An exposed β-strand edge flanked by aromatic and aliphatic side chains poses a double chemical problem: a binder must replace water at the backbone amides while also fitting the nonpolar surface beside them. The site considered here, on DNA-directed RNA polymerase subunit Rpo8 from Acidianus, was of this kind. All structures and effects on binding described below came from structure prediction, and none was measured in a laboratory.

Target sequence: MQSNTTEFKEDGIVNSIEAGALRDLYIVKINTDNINISLDVTRQINIFNKDEKVTIIISRTRPNFTDNDFCGQGYIVTEKKSDHGYVTIISLYGLIVRIESQQSFINKYGFNIMDHVYFCAIKS

Starting 64-residue minibinder: MVEEEFSVKGFSFELTEDKLTVTDPDGEEYVFDLKNKEILDSDISAEEFKKILEKYGFEFLLDR

Folding the sequences together gives this model.
Amino acid sequence: MQSNTTEFKEDGIVNSIEAGALRDLYIVKINTDNINISLDVTRQINIFNKDEKVTIIISRTRPNFTDNDFCGQGYIVTEKKSDHGYVTIISLYGLIVRIESQQSFINKYGFNIMDHVYFCAIKS
Amino acid sequence: MVEEEFSVKGFSFELTEDKLTVTDPDGEEYVFDLKNKEILDSDISAEEFKKILEKYGFEFLLDR
Repeated sequence: MQSNTTEFKEDGIVNSIEAGALRDLYIVKINTDNINISLDVTRQINIFNKDEKVTIIISRTRPNFTDNDFCGQGYIVTEKKSDHGYVTIISLYGLIVRIESQQSFINKYGFNIMDHVYFCAIKS
Repeated sequence: MVEEEFSVKGFSFELTEDKLTVTDPDGEEYVFDLKNKEILDSDISAEEFKKILEKYGFEFLLDR
């Protein structure tokens, strides 16, 4: 078994919660020092508030989390170079996590396309 | 074997190829057989299970 200790873990702040173009979809924008995150949620599952502090964990191994947290398992489906860096996509049962970073997220943190990962936003 | 999990609002979800297991905040467990479209070991119907998921915003888990 290969080591699965690679993880991304940074504190962030919920910058905004924006209504999506479709139905009851919202986009939660979260900023950390190294990445900007757009997380799709429905109105009913949204636990986030603007200006709230969260810890973002992306890991191949199961992190510690509680009932107050948002955690889902899914796959890193692609990473694409853009004009301003990289965009990495994680799919959580069809909910999309978009990660914007200056450097390749998968290379910098040791992930691969189609890795099975946890995405967690831990509320403090 | 659990293939996927998801946790929010005190609910936890475990998905395998054949089954969706939901544990609610009170610890009550519901097992839905994805292949046969039926609830296992529960006194609720598959329709009631679907309504519970829709009430709490989890119906997207059934679209897989």

In the starting model, the binder's first strand paired with the target, Glu5 and Ser7 forming backbone hydrogen bonds with target Gln73 and Cys71. Binder Phe6 and Val8 lay against target Phe70, and the binder's second helix covered target Ile45, Tyr93 and Leu95. All substitutions were made in the binder, and each variant was built on and compared with the reference, the best design at that point.

For glycine 10 to tyrosine, the model expected binding to fall. Binder Gly10, in the loop after the first strand, had formed a backbone hydrogen bond with target Asp67. The variant could not be placed reliably, but the loop may have needed glycine's small size or conformational freedom.

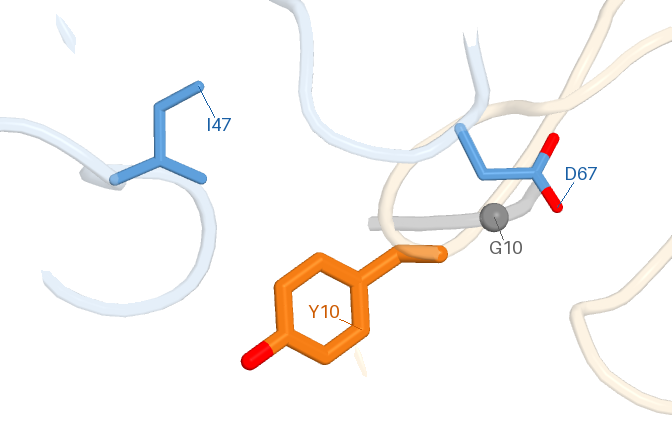
Glycine 10 to tyrosine, overlaid on the reference pose near target Ile47 and Asp67, with the old residue gray, the new one orange and target residues blue. Dashes in these pictures mark polar contacts in a single prediction; the description keeps to bonds found in a majority of the models.

The variant combining glutamate 4 to tyrosine, lysine 9 to valine and glycine 10 to asparagine was predicted to bind less tightly than the reference. Binder Glu4 had rested on target Tyr93 and His116, while binder Lys9 lay across target Ile45 and Ile47 and bonded to the target Gln44 backbone. No dependable pose emerged. Loss of glycine was again a possible cause, but was not isolated.

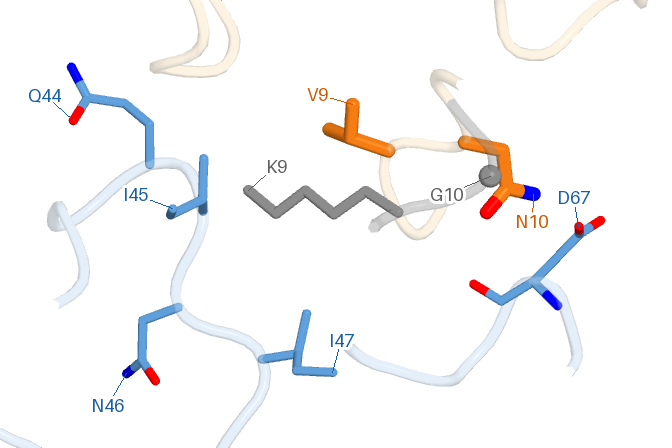
Lysine 9 to valine and glycine 10 to asparagine, overlaid on the reference pose near target Gln44, Ile45, Ile47 and Asp67.

The leucine 61 to valine form gripped the target about as tightly in the prediction. Both side chains reached target Tyr93 from the second helix, suggesting that the shorter one sufficed. The starting design remained the reference.

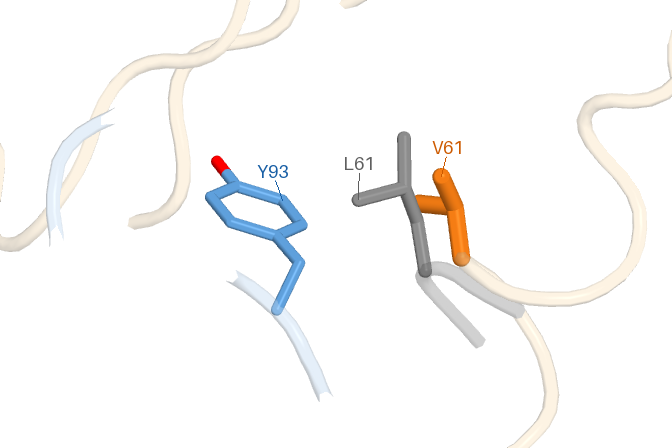
Leucine 61 to valine beside target Tyr93.

With glutamate 4 to aspartate, computed binding persisted essentially unchanged. The shorter acid still lay against target Tyr93 and hydrogen-bonded to it and to target His116, perhaps offsetting a lost contact between binder Phe6 and that tyrosine. It was not retained.

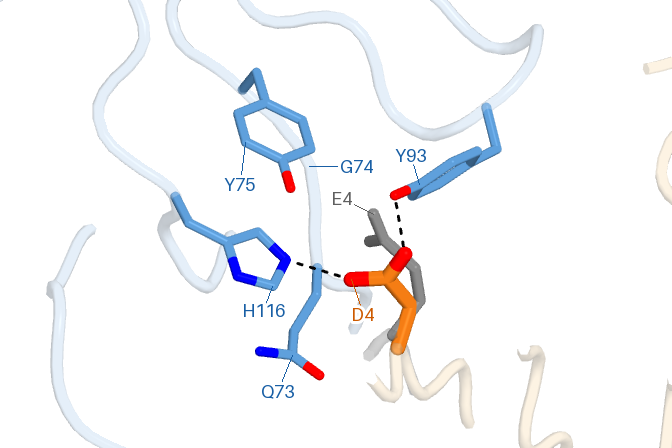
Glutamate 4 to aspartate near target Tyr75, Tyr93 and His116.

For glutamate 5 to glutamine, phenylalanine 6 to histidine and arginine 64 to histidine together, the predicted verdict was unfavorable. Binder Glu5 had formed a salt bridge with target Arg62, and binder Phe6 and Arg64 had both touched target Tyr93. Neutralizing the acid or putting a polar ring on nonpolar surface could each have been costly, but the variant's placement was uncertain.

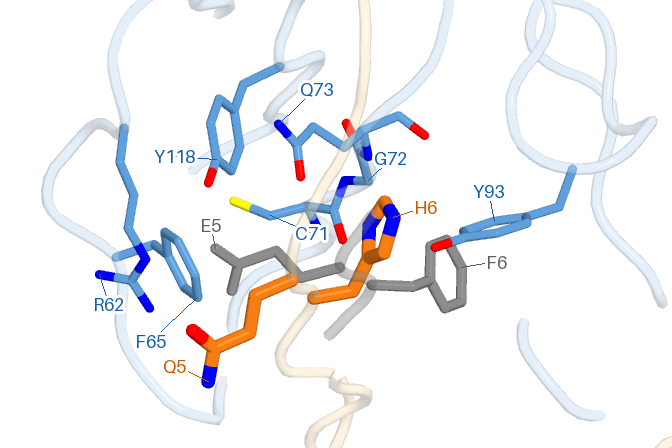
Phenylalanine 6 to histidine and glutamate 5 to glutamine, overlaid on the reference pose near target Arg62, Cys71, Gln73 and Tyr93.

For valine 2 to proline, glutamate 54 to lysine and tyrosine 56 to asparagine, the model expected binding to rise, and this variant became the reference. Binder position 2 made no stable contact, while Lys54 and Asn56 in the first helix only grazed the target around Gln44. Binder Val8 gained packing against target Ile47, although binder Glu4 lost its hydrogen bond to target Tyr93 and binder Phe6 left target Cys71. These contacts did not clearly explain the gain.

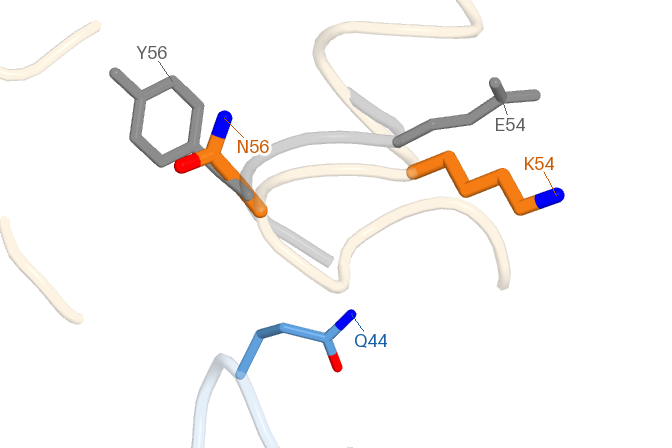
Tyrosine 56 to asparagine and glutamate 54 to lysine near target Gln44.

The variant carrying glutamate 4 to leucine, valine 8 to lysine and leucine 15 to phenylalanine was predicted to bind far less tightly. Binder Val8 had sat among target Ile45, Ile47 and Phe70, and the other two residues against target Tyr93. Burying lysine's charge in that nonpolar cluster was a plausible penalty, though neither a reliable pose nor a single substitution confirmed it.

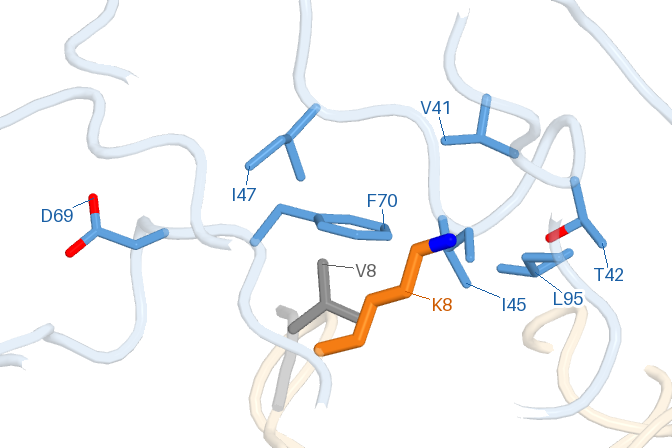
Valine 8 to lysine, overlaid on the reference pose among target Ile45, Ile47, Phe70 and Leu95.

The leucine 61 to valine form, now built on the updated reference, gripped the target far more tightly in the model and was carried forward. Binder Val61 kept the contact with target Tyr93. Elsewhere, binder Glu4 gained hydrogen bonds to target Tyr75 and Tyr93 and packing against target His116, while binder Ser7 left target Phe65. Because the same substitution had earlier been neutral, its benefit apparently depended on the surrounding sequence, perhaps through a change in how the binder was seated.

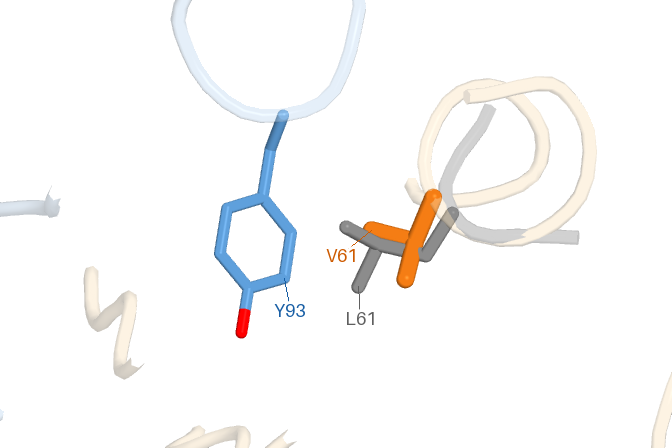
Leucine 61 to valine next to target Tyr93.

With glutamate 5 to valine, predicted binding deteriorated sharply. Besides pairing with the backbone of target Gln73, the glutamate had formed a salt bridge with target Arg62 and a hydrogen bond with target Tyr118. Valine suits strands, but its side chain can make neither polar interaction, which probably explained why no trustworthy complex was obtained.

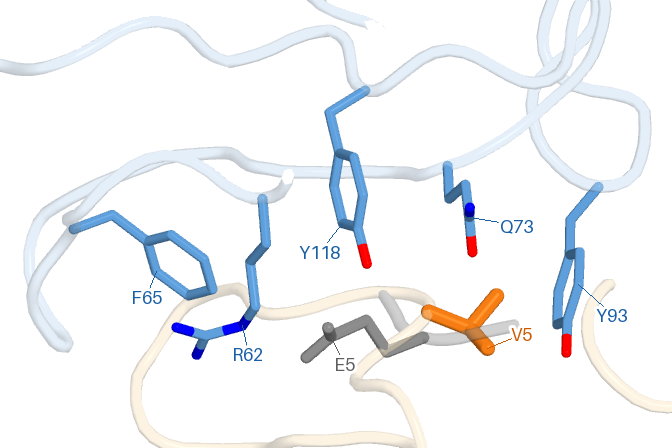
Glutamate 5 to valine near target Arg62, Gln73 and Tyr118.

For glutamate 4 to glycine, the computed verdict was unfavorable. The glutamate had hydrogen-bonded to target Tyr75, Tyr93 and His116, whereas glycine scarcely reached the surface. Binder Phe6 also lost target Leu92 and Tyr93 while gaining target Leu95. A side chain at position 4 thus seemed to help seat the strand.

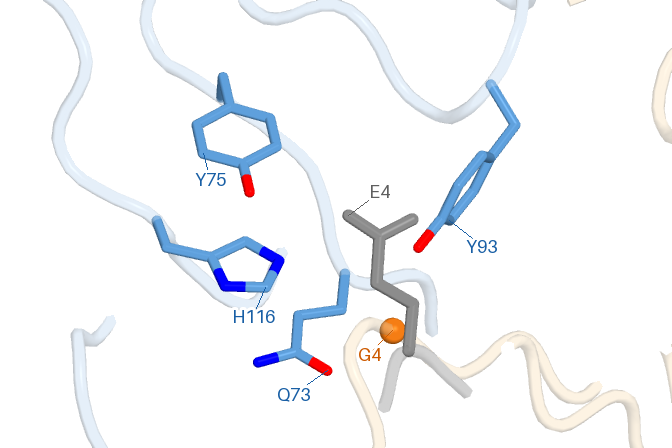
Glutamate 4 to glycine near target Gln73, Tyr75, Tyr93 and His116.

For aspartate 63 to asparagine, the model expected binding to rise, and the substitution entered the reference. It removed a negative charge near the binder's C terminus, but neither residue steadily touched the target, so contacts offered no explanation.

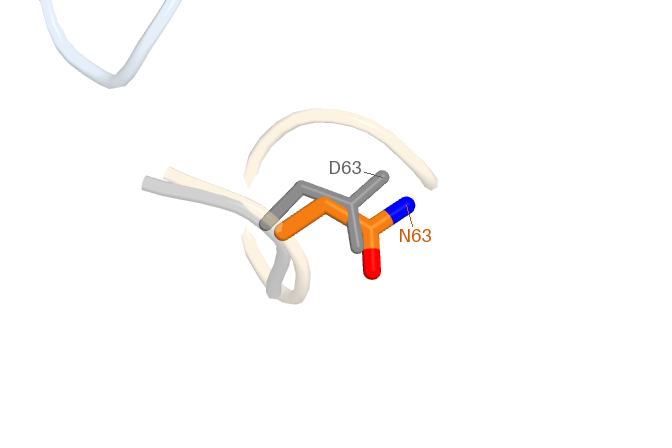
Aspartate 63 to asparagine, with no target residue close enough to be drawn.

The glutamate 4 to tyrosine variant was predicted to bind far less tightly than the reference. The ring lay against target Gln73, Tyr75 and Tyr93, but the hydrogen bonds to target Tyr93 and His116 disappeared. Binder Phe6 also exchanged target Cys71, Leu92 and Tyr93 for target Leu95. Positions 4 and 6 project from the same face of the binder strand, so two large rings may have been hard to accommodate together.

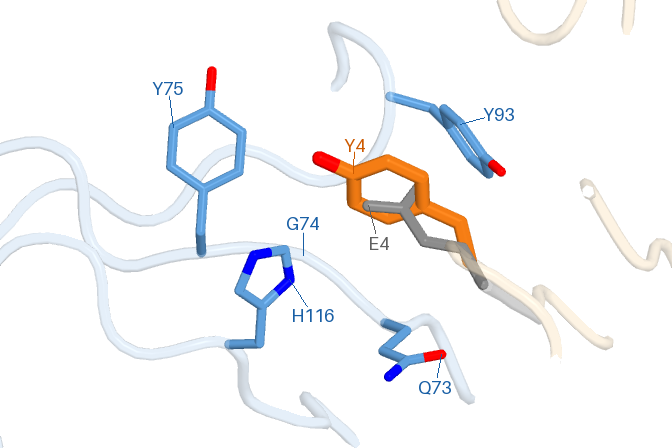
Glutamate 4 to tyrosine near target Gln73, Tyr75, Tyr93 and His116.

The form with phenylalanine 11 to glutamine, phenylalanine 13 to tyrosine and glutamate 14 to lysine gripped the target far less tightly in the prediction. These second-strand residues had only brushed target Asp67 or Tyr93, and the variant had no well-defined pose. Direct contacts did not account for the loss; the more polar replacements for phenylalanine may have disturbed the binder's own packing.

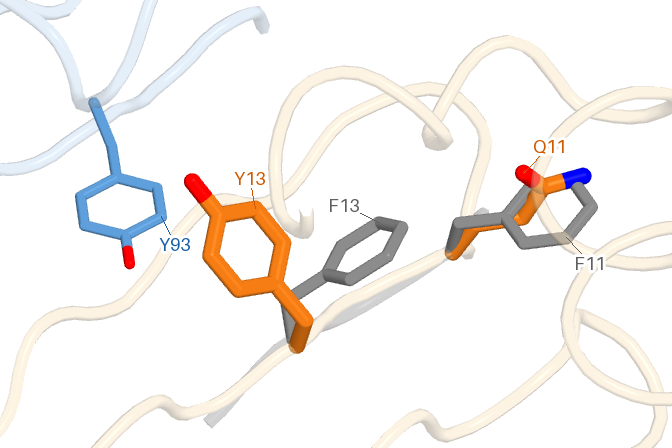
Phenylalanine 13 to tyrosine and phenylalanine 11 to glutamine, overlaid on the reference pose with target Tyr93.

With glutamate 4 to tyrosine, phenylalanine 6 to isoleucine and phenylalanine 13 to valine, modelled binding improved, giving a new reference. Binder Tyr4 covered target Gly74, Tyr75, Leu92 and Tyr93, the last two formerly touched by binder Phe6. The smaller Ile6 settled against target Phe70 and Leu95, and binder Val13 made no lasting contact. Binder Leu15 gained target Tyr93, although binder Glu5 lost its hydrogen bond to target Tyr118. Since tyrosine alone had been strongly unfavorable, one or both smaller residues probably made room for it.

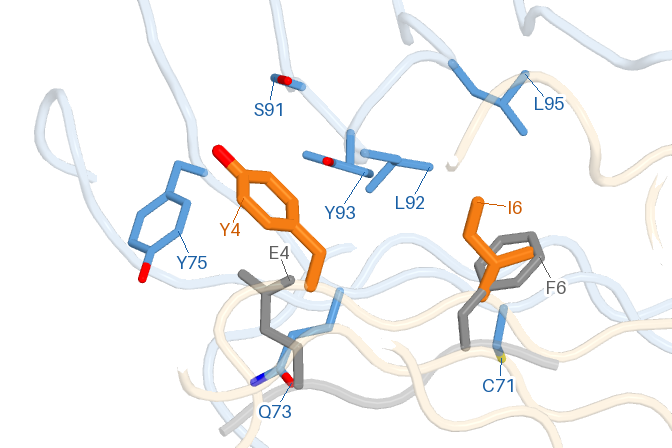
Glutamate 4 to tyrosine and phenylalanine 6 to isoleucine near target Tyr75, Leu92, Tyr93 and Leu95.

For tyrosine 4 to glycine, the predicted verdict was unfavorable. The ring's packing vanished, binder Ile6 lost target Phe70 and Leu95, and binder Val61 lost target Tyr93. Renewed contact between binder Glu5 and target Tyr118 evidently did not compensate, again suggesting that position 4 supported packing beyond its own.

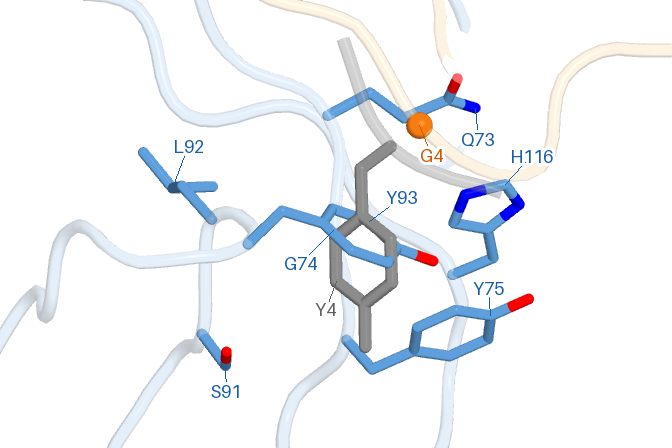
Tyrosine 4 to glycine near target Gly74, Tyr75, Leu92 and Tyr93.

For tyrosine 4 to arginine, lysine 9 to methionine and lysine 55 to glutamine, the model expected binding to fall steeply. Of the tyrosine's partners, arginine kept only target Tyr93. Binder Met9 still lay on target Ile45 and Ile47 but lacked the hydrogen bonds to target Gln44 and Asp67, although binder Gln55 gained one to the former. Poorer coverage of the aromatic patch and a looser loop could both have contributed.

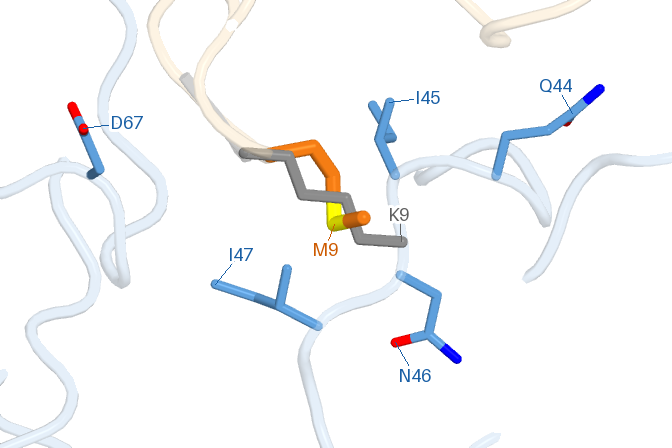
Lysine 9 to methionine near target Gln44, Ile45, Ile47 and Asp67.

The best design overall therefore carried Pro2, Tyr4, Ile6, Val13, Lys54, Asn56, Val61 and Asn63. It had a confidently modelled interface and was predicted to bind far better than the starting design.

Final sequence: MPEYEISVKGFSVELTEDKLTVTDPDGEEYVFDLKNKEILDSDISAEEFKKILKKNGFEFVLNR

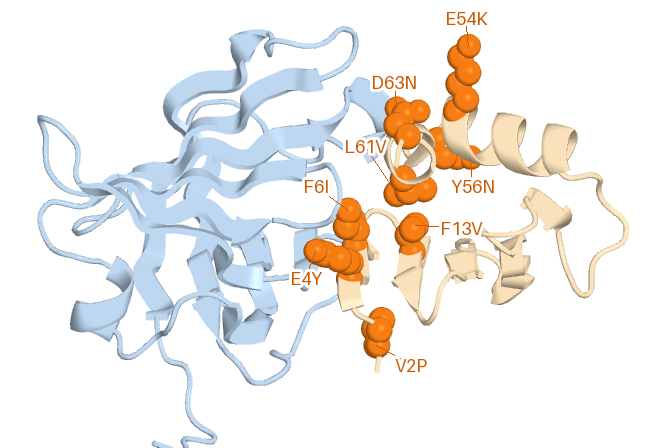
The final complex, with the target pale blue, the binder pale orange and side chains that differ from the start shown as orange spheres.

Taken together, the predictions favored a binder strand paired with target Cys71 and Gln73, with an acid at position 5 facing target Arg62. On the strand's other face, they favored nonpolar side chains at positions 6 and 8 against target Phe70, and a side chain at position 4 that engaged target Tyr93. Glutamate or aspartate served there alongside binder Phe6, whereas tyrosine was favored only together with binder Ile6 and Val13. In the preferred design, the binder's Lys9–Gly10 loop reached target Gln44 and Asp67, and binder Phe58, Phe60 and the compact Val61 covered target Ile45, Leu95 and Tyr93, respectively.

The predictions disfavored glycine at binder position 4, valine at 5, tyrosine at 10, and tyrosine at 4 with both Phe6 and Phe13 retained. Less certainly, because these substitutions came only in combinations, they argued against leucine or arginine at 4, glutamine at 5, histidine at 6, a charge at 8, replacement of Lys9, and more polar residues at 11 and 13.